Designing a nanobody against a DUF1816 domain protein

The target is a DUF1816 domain-containing protein from Oscillatoriophycideae.

Target sequence: MAQKPWWVRIQTLDPLCTYYFGPFDTKIEALMAQFGYIEDLEAENAQGIQVVIDQFSPKELTICEDVDSVVTS

Starting nanobody, numbered sequentially along the chain: QVQLQESGGGLVQAGGSLRLSCAASGRTESEKVIGWFRQAPGTEREFVAAIMWKSGTLYYADSVKGRFTISIDKAKNTVYLQMNSLKPEDTAVYYCAAIQRGYGDSPLLYWGQGTQVTVSS

A model of the two together, with the target as the first chain:
């Protein structure tokens, strides 16, 4: 049975974005790779970082929403 | 090319402690993350702990938080896993792993040969 590839999904609250990093052949590769992505986002002062590793099938790899349409304060 | 060699495994009573070492000879700046995984017979290899080499930022699996501590000695290119309050379910072969970002978005994952940890009741 073929397995779907693994992805690291990172969601941030500021900027309001969802990122998909991958694909990875194994969960372990995704797990090890996530730490570099988290460090990069922290260095860019991203807020509210949440990470999920799963067998996603993303259509778009980066989805950011305009802050003006969601929250102003 | 990085080569990883684990040591420090053995037999210990429940509630006891062990310290594992991972000597990372040939490590370069491309291996930014070093971590520990474990595998019990009949199971998949599972994440235990990781450390960012440069910053020292630490990550732990929920099952080991508060009991295990990962650390590094940069002068010796060695990563340690201090395992306290050991339980029989911690019994496994423990592997050191290093990850290098590969070109084309595929990371290169390097493994040690493993060291057996057996926790008896």

All structures and binding effects here are computed predictions, not laboratory measurements.

Q: The starting nanobody is the first template. Might a design with tyrosine in place of Val33 (CDR1), methionine in place of Ile99 and phenylalanine in place of Pro107 (both CDR3) be expected to bind more poorly?

A: No; predicted binding is similar. Neither version settles into a reliable position on the target, so there are no contacts to compare. The template stays.

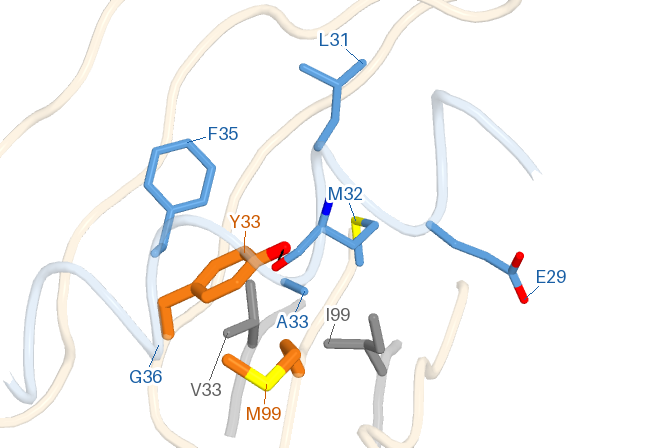
The swaps at binder positions 33 and 99 near target Met32 and Phe35, with old side chains gray, new ones orange and target residues blue. In every panel, a dashed line is a polar contact in that particular model; some don't hold up in repeat predictions, and the text doesn't count them.

Q: I need a binder at least as good as the template. Does one with isoleucine in place of Met52 (CDR2), tyrosine in place of Pro107 and phenylalanine in place of Leu109 (CDR3) clear that bar?

A: Yes, and it is predicted to surpass it. A defined pose appears along a target helix. Ile52 rests against target Phe35 and Glu39, Tyr107 against target Ala33, Gly36 and Tyr37, and Phe109 against target Glu29, Met32, Ala33 and the loop residue Phe24. Covering this largely nonpolar surface plausibly helps, though no swap can be credited alone. This design becomes the template.

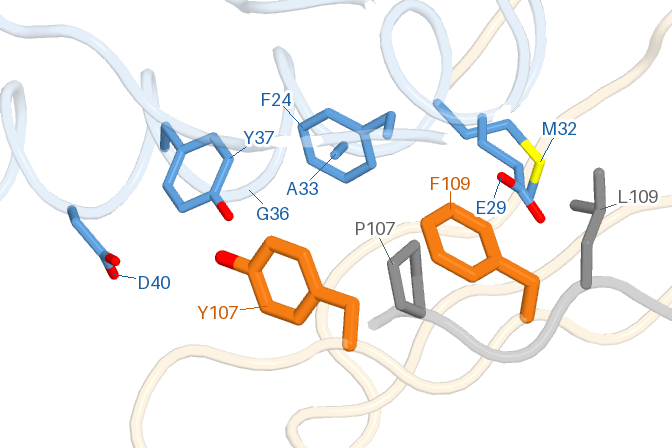
Phe109 and Tyr107 replacing leucine and proline, near target Phe24, Met32 and Tyr37.

Q: Will asparagine in place of Lys32 (CDR1), alanine in place of Ser106 (CDR3) and phenylalanine in place of Tyr107 let the binder engage more strongly?

A: No, about as strongly in the prediction. Lys32's salt bridges to target Glu39 and Asp40 disappear, and position 106 makes no lasting contact either way. Phe107 keeps only target Tyr37, while binder Phe47 and Ile99 pick up target Leu31 and Ala33, respectively. The salt bridges seem dispensable, or are offset by the new packing. The template stays.

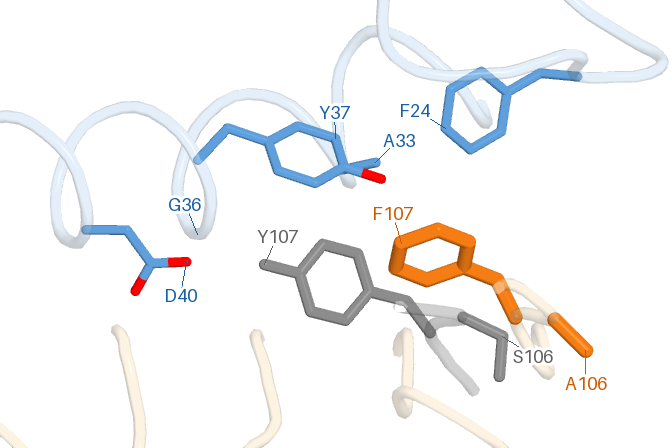
Phe107 and Ala106 replacing tyrosine and serine, near target Phe24 and Tyr37.

Q: Are leucine in place of Ala50 (CDR2), serine in place of Ala97 (CDR3) and aspartate in place of Tyr107 deleterious to binding?

A: Yes, they are predicted to be, and the pose becomes uncertain. The template's Ala50 lies against target Phe35, and Ala97 grazes target Met32. Leucine may crowd the first spot, while serine and aspartate bring polar groups to nonpolar surfaces. The swaps are dropped.

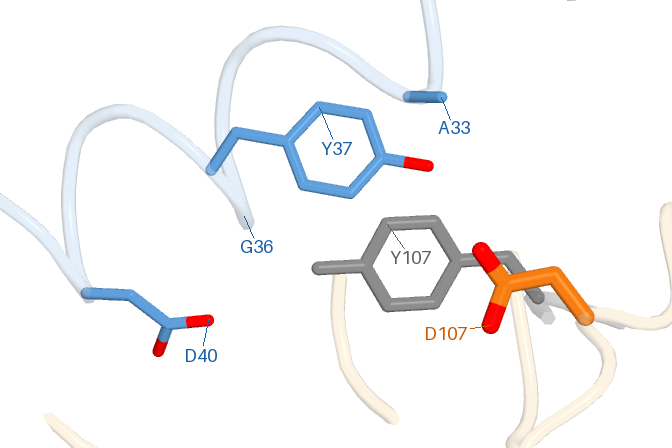
Asp107 replacing tyrosine, near target Ala33, Tyr37 and Asp40.

Q: Do phenylalanine in place of Ile52 and isoleucine in place of Phe109 bring about stronger binding than the template's?

A: No, predicted binding weakens, with no dependable placement. A rigid ring may not fit where Ile52 meets target Phe35, and isoleucine may fill Phe109's space beside target Met32 poorly. Neither is kept.

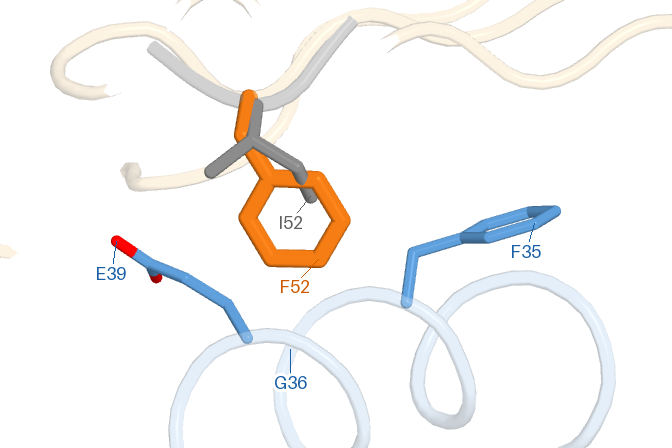
Phe52 replacing isoleucine, laid onto the earlier design's pose near target Phe35 and Glu39.

Q: Would you expect glutamate in place of Asp105 (CDR3) and isoleucine in place of Tyr107 to destabilise the complex?

A: Yes, the modelled complex is likely destabilised, and its arrangement is unclear. Asp105 only brushes target Tyr37, so losing Tyr107's broad ring against the helix is the likelier, though unproven, cause. The template stays.

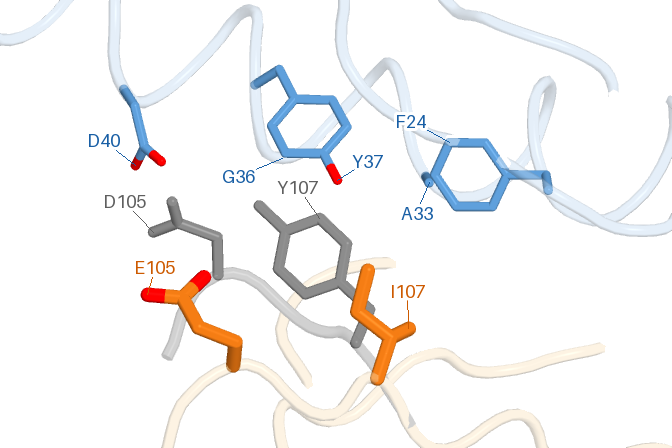
Ile107 and Glu105 replacing tyrosine and aspartate, near target Gly36 and Tyr37.

Q: Might a design with phenylalanine in place of Val33 and threonine in place of Tyr107 be expected to bind more poorly?

A: Yes, far poorer binding is expected, without a credible pose. Val33 already touches target Phe35, so a ring may be too large there, while threonine offers much less surface than Tyr107. Both are discarded.

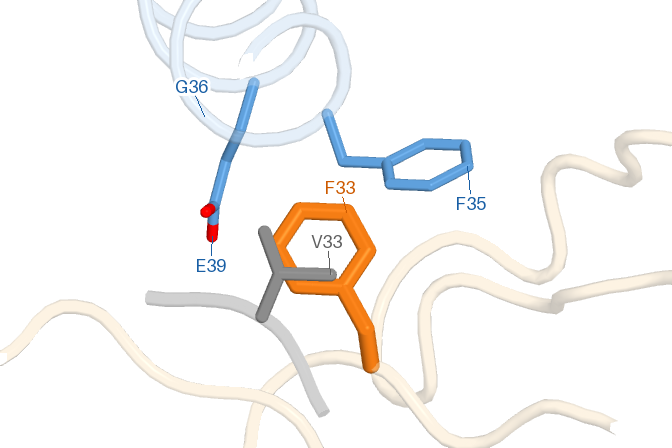
Phe33 replacing valine, near target Phe35, Gly36 and Glu39.

Q: Does a design with proline in place of Val33 and lysine in place of Tyr107 at least match the template?

A: No, it is predicted to fall short, and cannot be placed reliably. Proline may distort the backbone beside target Phe35. Lysine's charge might seem suited to this acidic target, but it replaces a ring lying on uncharged residues. The template stays.

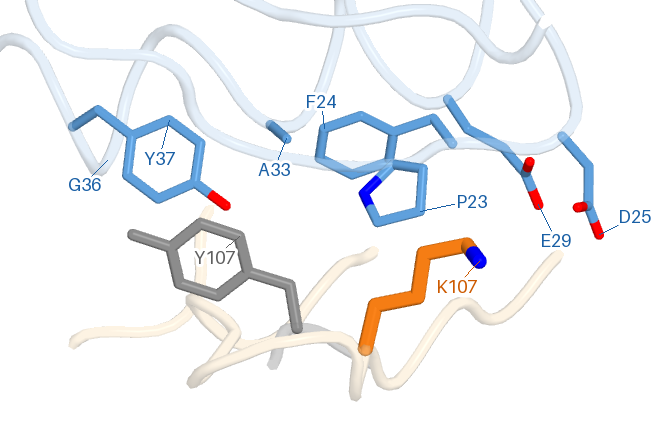
Lys107 replacing tyrosine, near target Phe24, Glu29 and Tyr37.

Q: Will tyrosine in place of Val33, tyrosine in place of Ile52 and isoleucine in place of Lys54 (CDR2) let the binder engage more strongly?

A: No, less strongly in the prediction, with the docking unresolved. Val33 and Ile52 both meet target Phe35, where added rings could compete for room. Lys54's slight touch on target Glu39 is also given up. None is kept.

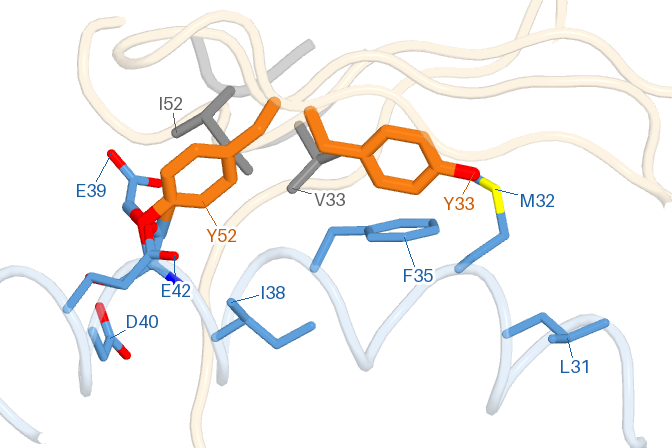
Tyr33 and Tyr52 replacing valine and isoleucine, near target Phe35 and Glu39.

Q: Are phenylalanine in place of Tyr107 and alanine in place of Phe109 deleterious to binding?

A: Yes, the prediction worsens, and no clear pose survives. Phe107 was tolerated earlier alongside other swaps, so suspicion falls on alanine, which is too short to cover Phe109's patch around target Met32. The template stays.

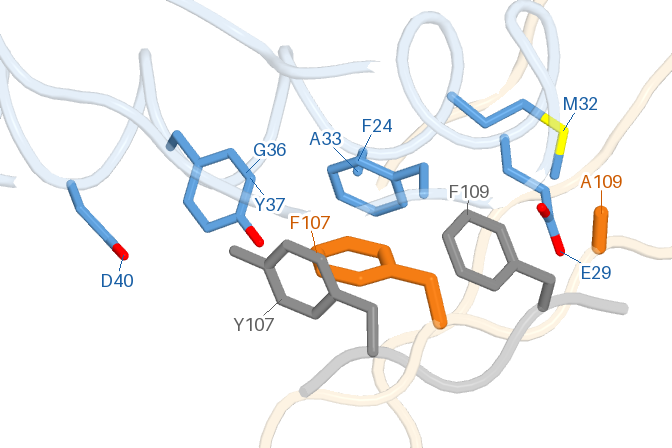
Phe107 and Ala109 replacing tyrosine and phenylalanine, near target Phe24, Met32 and Tyr37.

Q: Do leucine in place of Ile99 and leucine in place of Phe109 bring about stronger binding than the template's?

A: Yes, far stronger binding is predicted. Ile99 met only target Met32, whereas Leu99 also reaches target Glu29 and Ala33, which Phe109 used to cover. Leu109, the starting residue restored, sits against target Ile28 and Glu29.

Elsewhere, binder Phe47 gains target Leu31, and CDR2 gains hydrogen bonds from Thr57 to target Glu39 and from Tyr59 to the backbone of target Phe35. In CDR1, Lys32 leaves target Gly36 and Asp40, and Val33 leaves target Phe35. The leucines together seem to let the binder reseat along the helix. This design becomes the template.

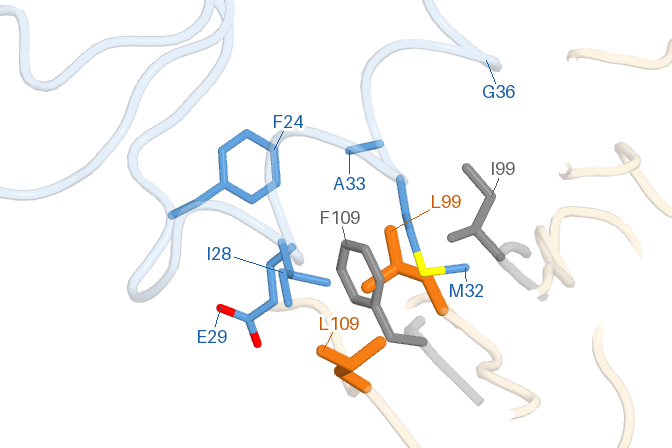
Leu109 and Leu99 replacing phenylalanine and isoleucine, near target Ile28, Glu29 and Met32.

Q: Would you expect threonine in place of Ala50, glycine in place of Ser55 and phenylalanine in place of Tyr59, all in CDR2, to destabilise the complex?

A: Yes, the modelled complex is likely destabilised. Thr50 and Phe59 still lie against target Phe35, and Phe59 adds target Ile38. However, the hydrogen bonds from Ser55 to target Glu39 and from Tyr59 to the target backbone vanish with their hydroxyls, which may outweigh the added packing. The template stays.

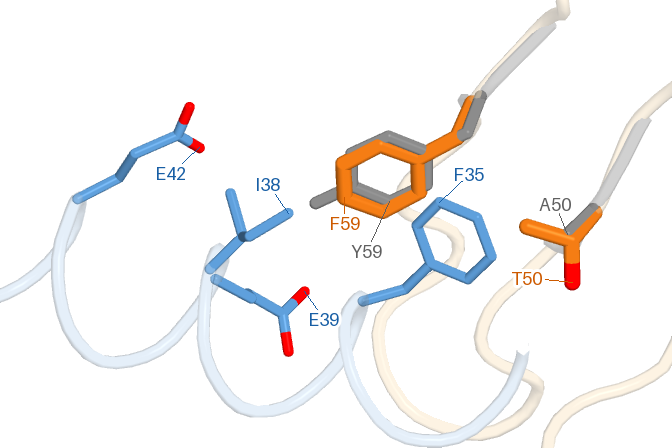
Phe59 and Thr50 replacing tyrosine and alanine, near target Phe35 and Ile38.

Q: Might a design with isoleucine in place of Glu31 (CDR1), leucine in place of Ile52 and alanine in place of Leu108 (CDR3) be expected to bind more poorly?

A: Yes, poorer binding is expected. Binder positions 31 and 108 make no persistent contact before or after, and Leu52 keeps target Phe35 and Glu39. Yet binder Ala97 loses target Met32, and Tyr107 loses a hydrogen bond to target Tyr37. The effect looks indirect, and the contacts do not identify its source. The swaps are dropped.

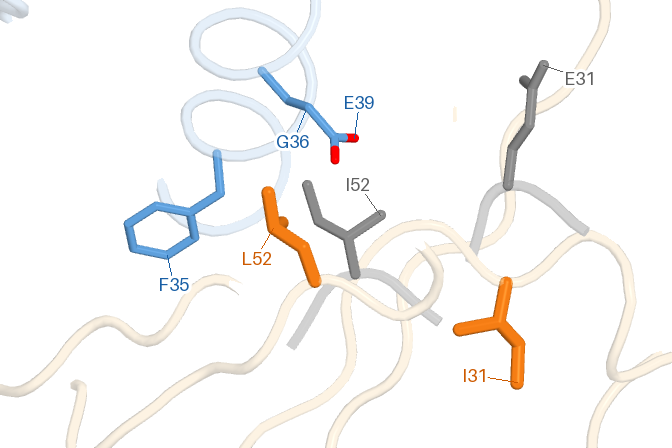
Leu52 and Ile31 replacing isoleucine and glutamate, with target Phe35 and Glu39.

Q: Does a design with threonine in place of Tyr107 and isoleucine in place of Leu109 at least match the template?

A: No, it is predicted to fall far short, with no trustworthy pose. In this template, Tyr107 leans on target Phe24 and hydrogen-bonds to target Tyr37, a span threonine is unlikely to manage. Isoleucine branches nearer the backbone than leucine and may fit poorly against target Ile28. The template stays.

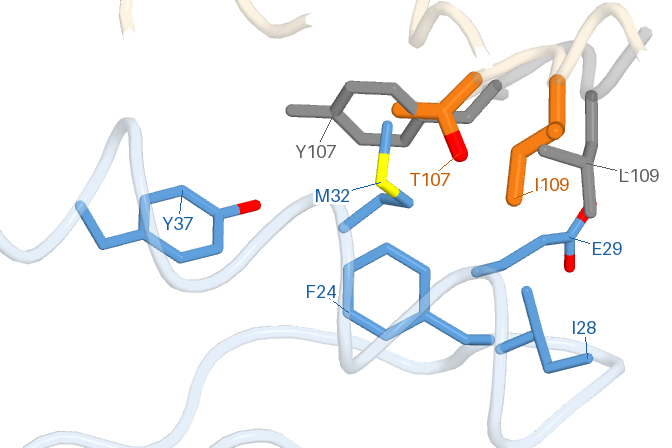
Ile109 and Thr107 replacing leucine and tyrosine, near target Phe24, Ile28 and Tyr37.

Q: Will valine in place of Ile34 (CDR1) and tryptophan in place of Tyr59 let the binder engage more strongly?

A: Yes, more strongly in the prediction. Position 34 only skims target Met32 in both versions. Trp59 stays against target Phe35 but gives up Tyr59's backbone hydrogen bond, so that bond is not essential. The larger ring may pack better, though the swaps are not tested apart. This design becomes the template.

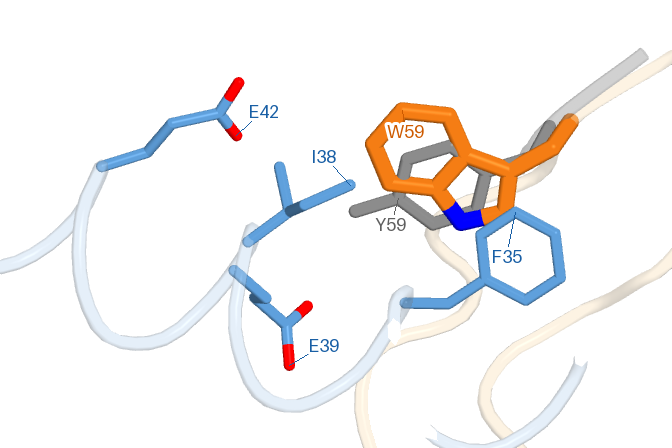
Trp59 replacing tyrosine, near target Phe35, Ile38 and Glu39.

Q: Are threonine in place of Val33 and serine in place of Thr57 deleterious to binding?

A: No, they are predicted to be neutral. Ser57 preserves the hydrogen bond to target Glu39. Val33's packing on target Met32 gives way to light touches on target Met32 and Phe35. Binder Leu109 gains target Met32, while Ala97 loses it and Leu99 loses target Glu29. These shifts apparently balance, and the template stays.

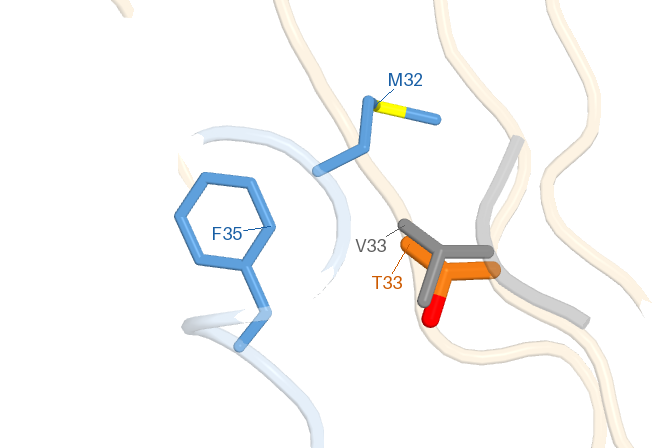
Thr33 replacing valine, near target Met32 and Phe35.

The best design overall is this last template, carrying Val34, Ile52, Trp59, Leu99 and Tyr107. It is predicted to bind far better than the start, with moderate confidence in its interface.

Final sequence: QVQLQESGGGLVQAGGSLRLSCAASGRTESEKVVGWFRQAPGTEREFVAAIIWKSGTLWYADSVKGRFTISIDKAKNTVYLQMNSLKPEDTAVYYCAALQRGYGDSYLLYWGQGTQVTVSS

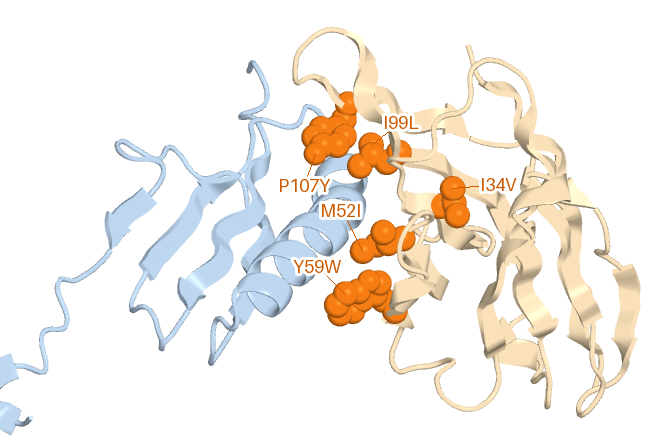
The whole final complex, with the target pale blue, the binder pale orange and side chains that differ from the start as orange spheres.

The predictions favor nonpolar cover along the target helix. Binder Leu99 and Leu109, with Val33, Ala97 and the framework's Phe37, Arg45, Phe47 and Trp111, enclose the stretch from target Ile28 to Ala33. Target Phe35 is met by small Ala50, branched Ile52 and aromatic Phe47 and Trp59. At the edges, the predictions favor hydroxyls at binder positions 55 and 57 for target Glu39, and an aromatic ring at 107, where tyrosine reaches both target Phe24 and Tyr37.

They disfavor designs with a nonaromatic residue at binder position 107, an aromatic ring at 33 or 52, a larger side chain at 50, or alanine or isoleucine at 109. Because every swap came with others, these preferences remain inferences.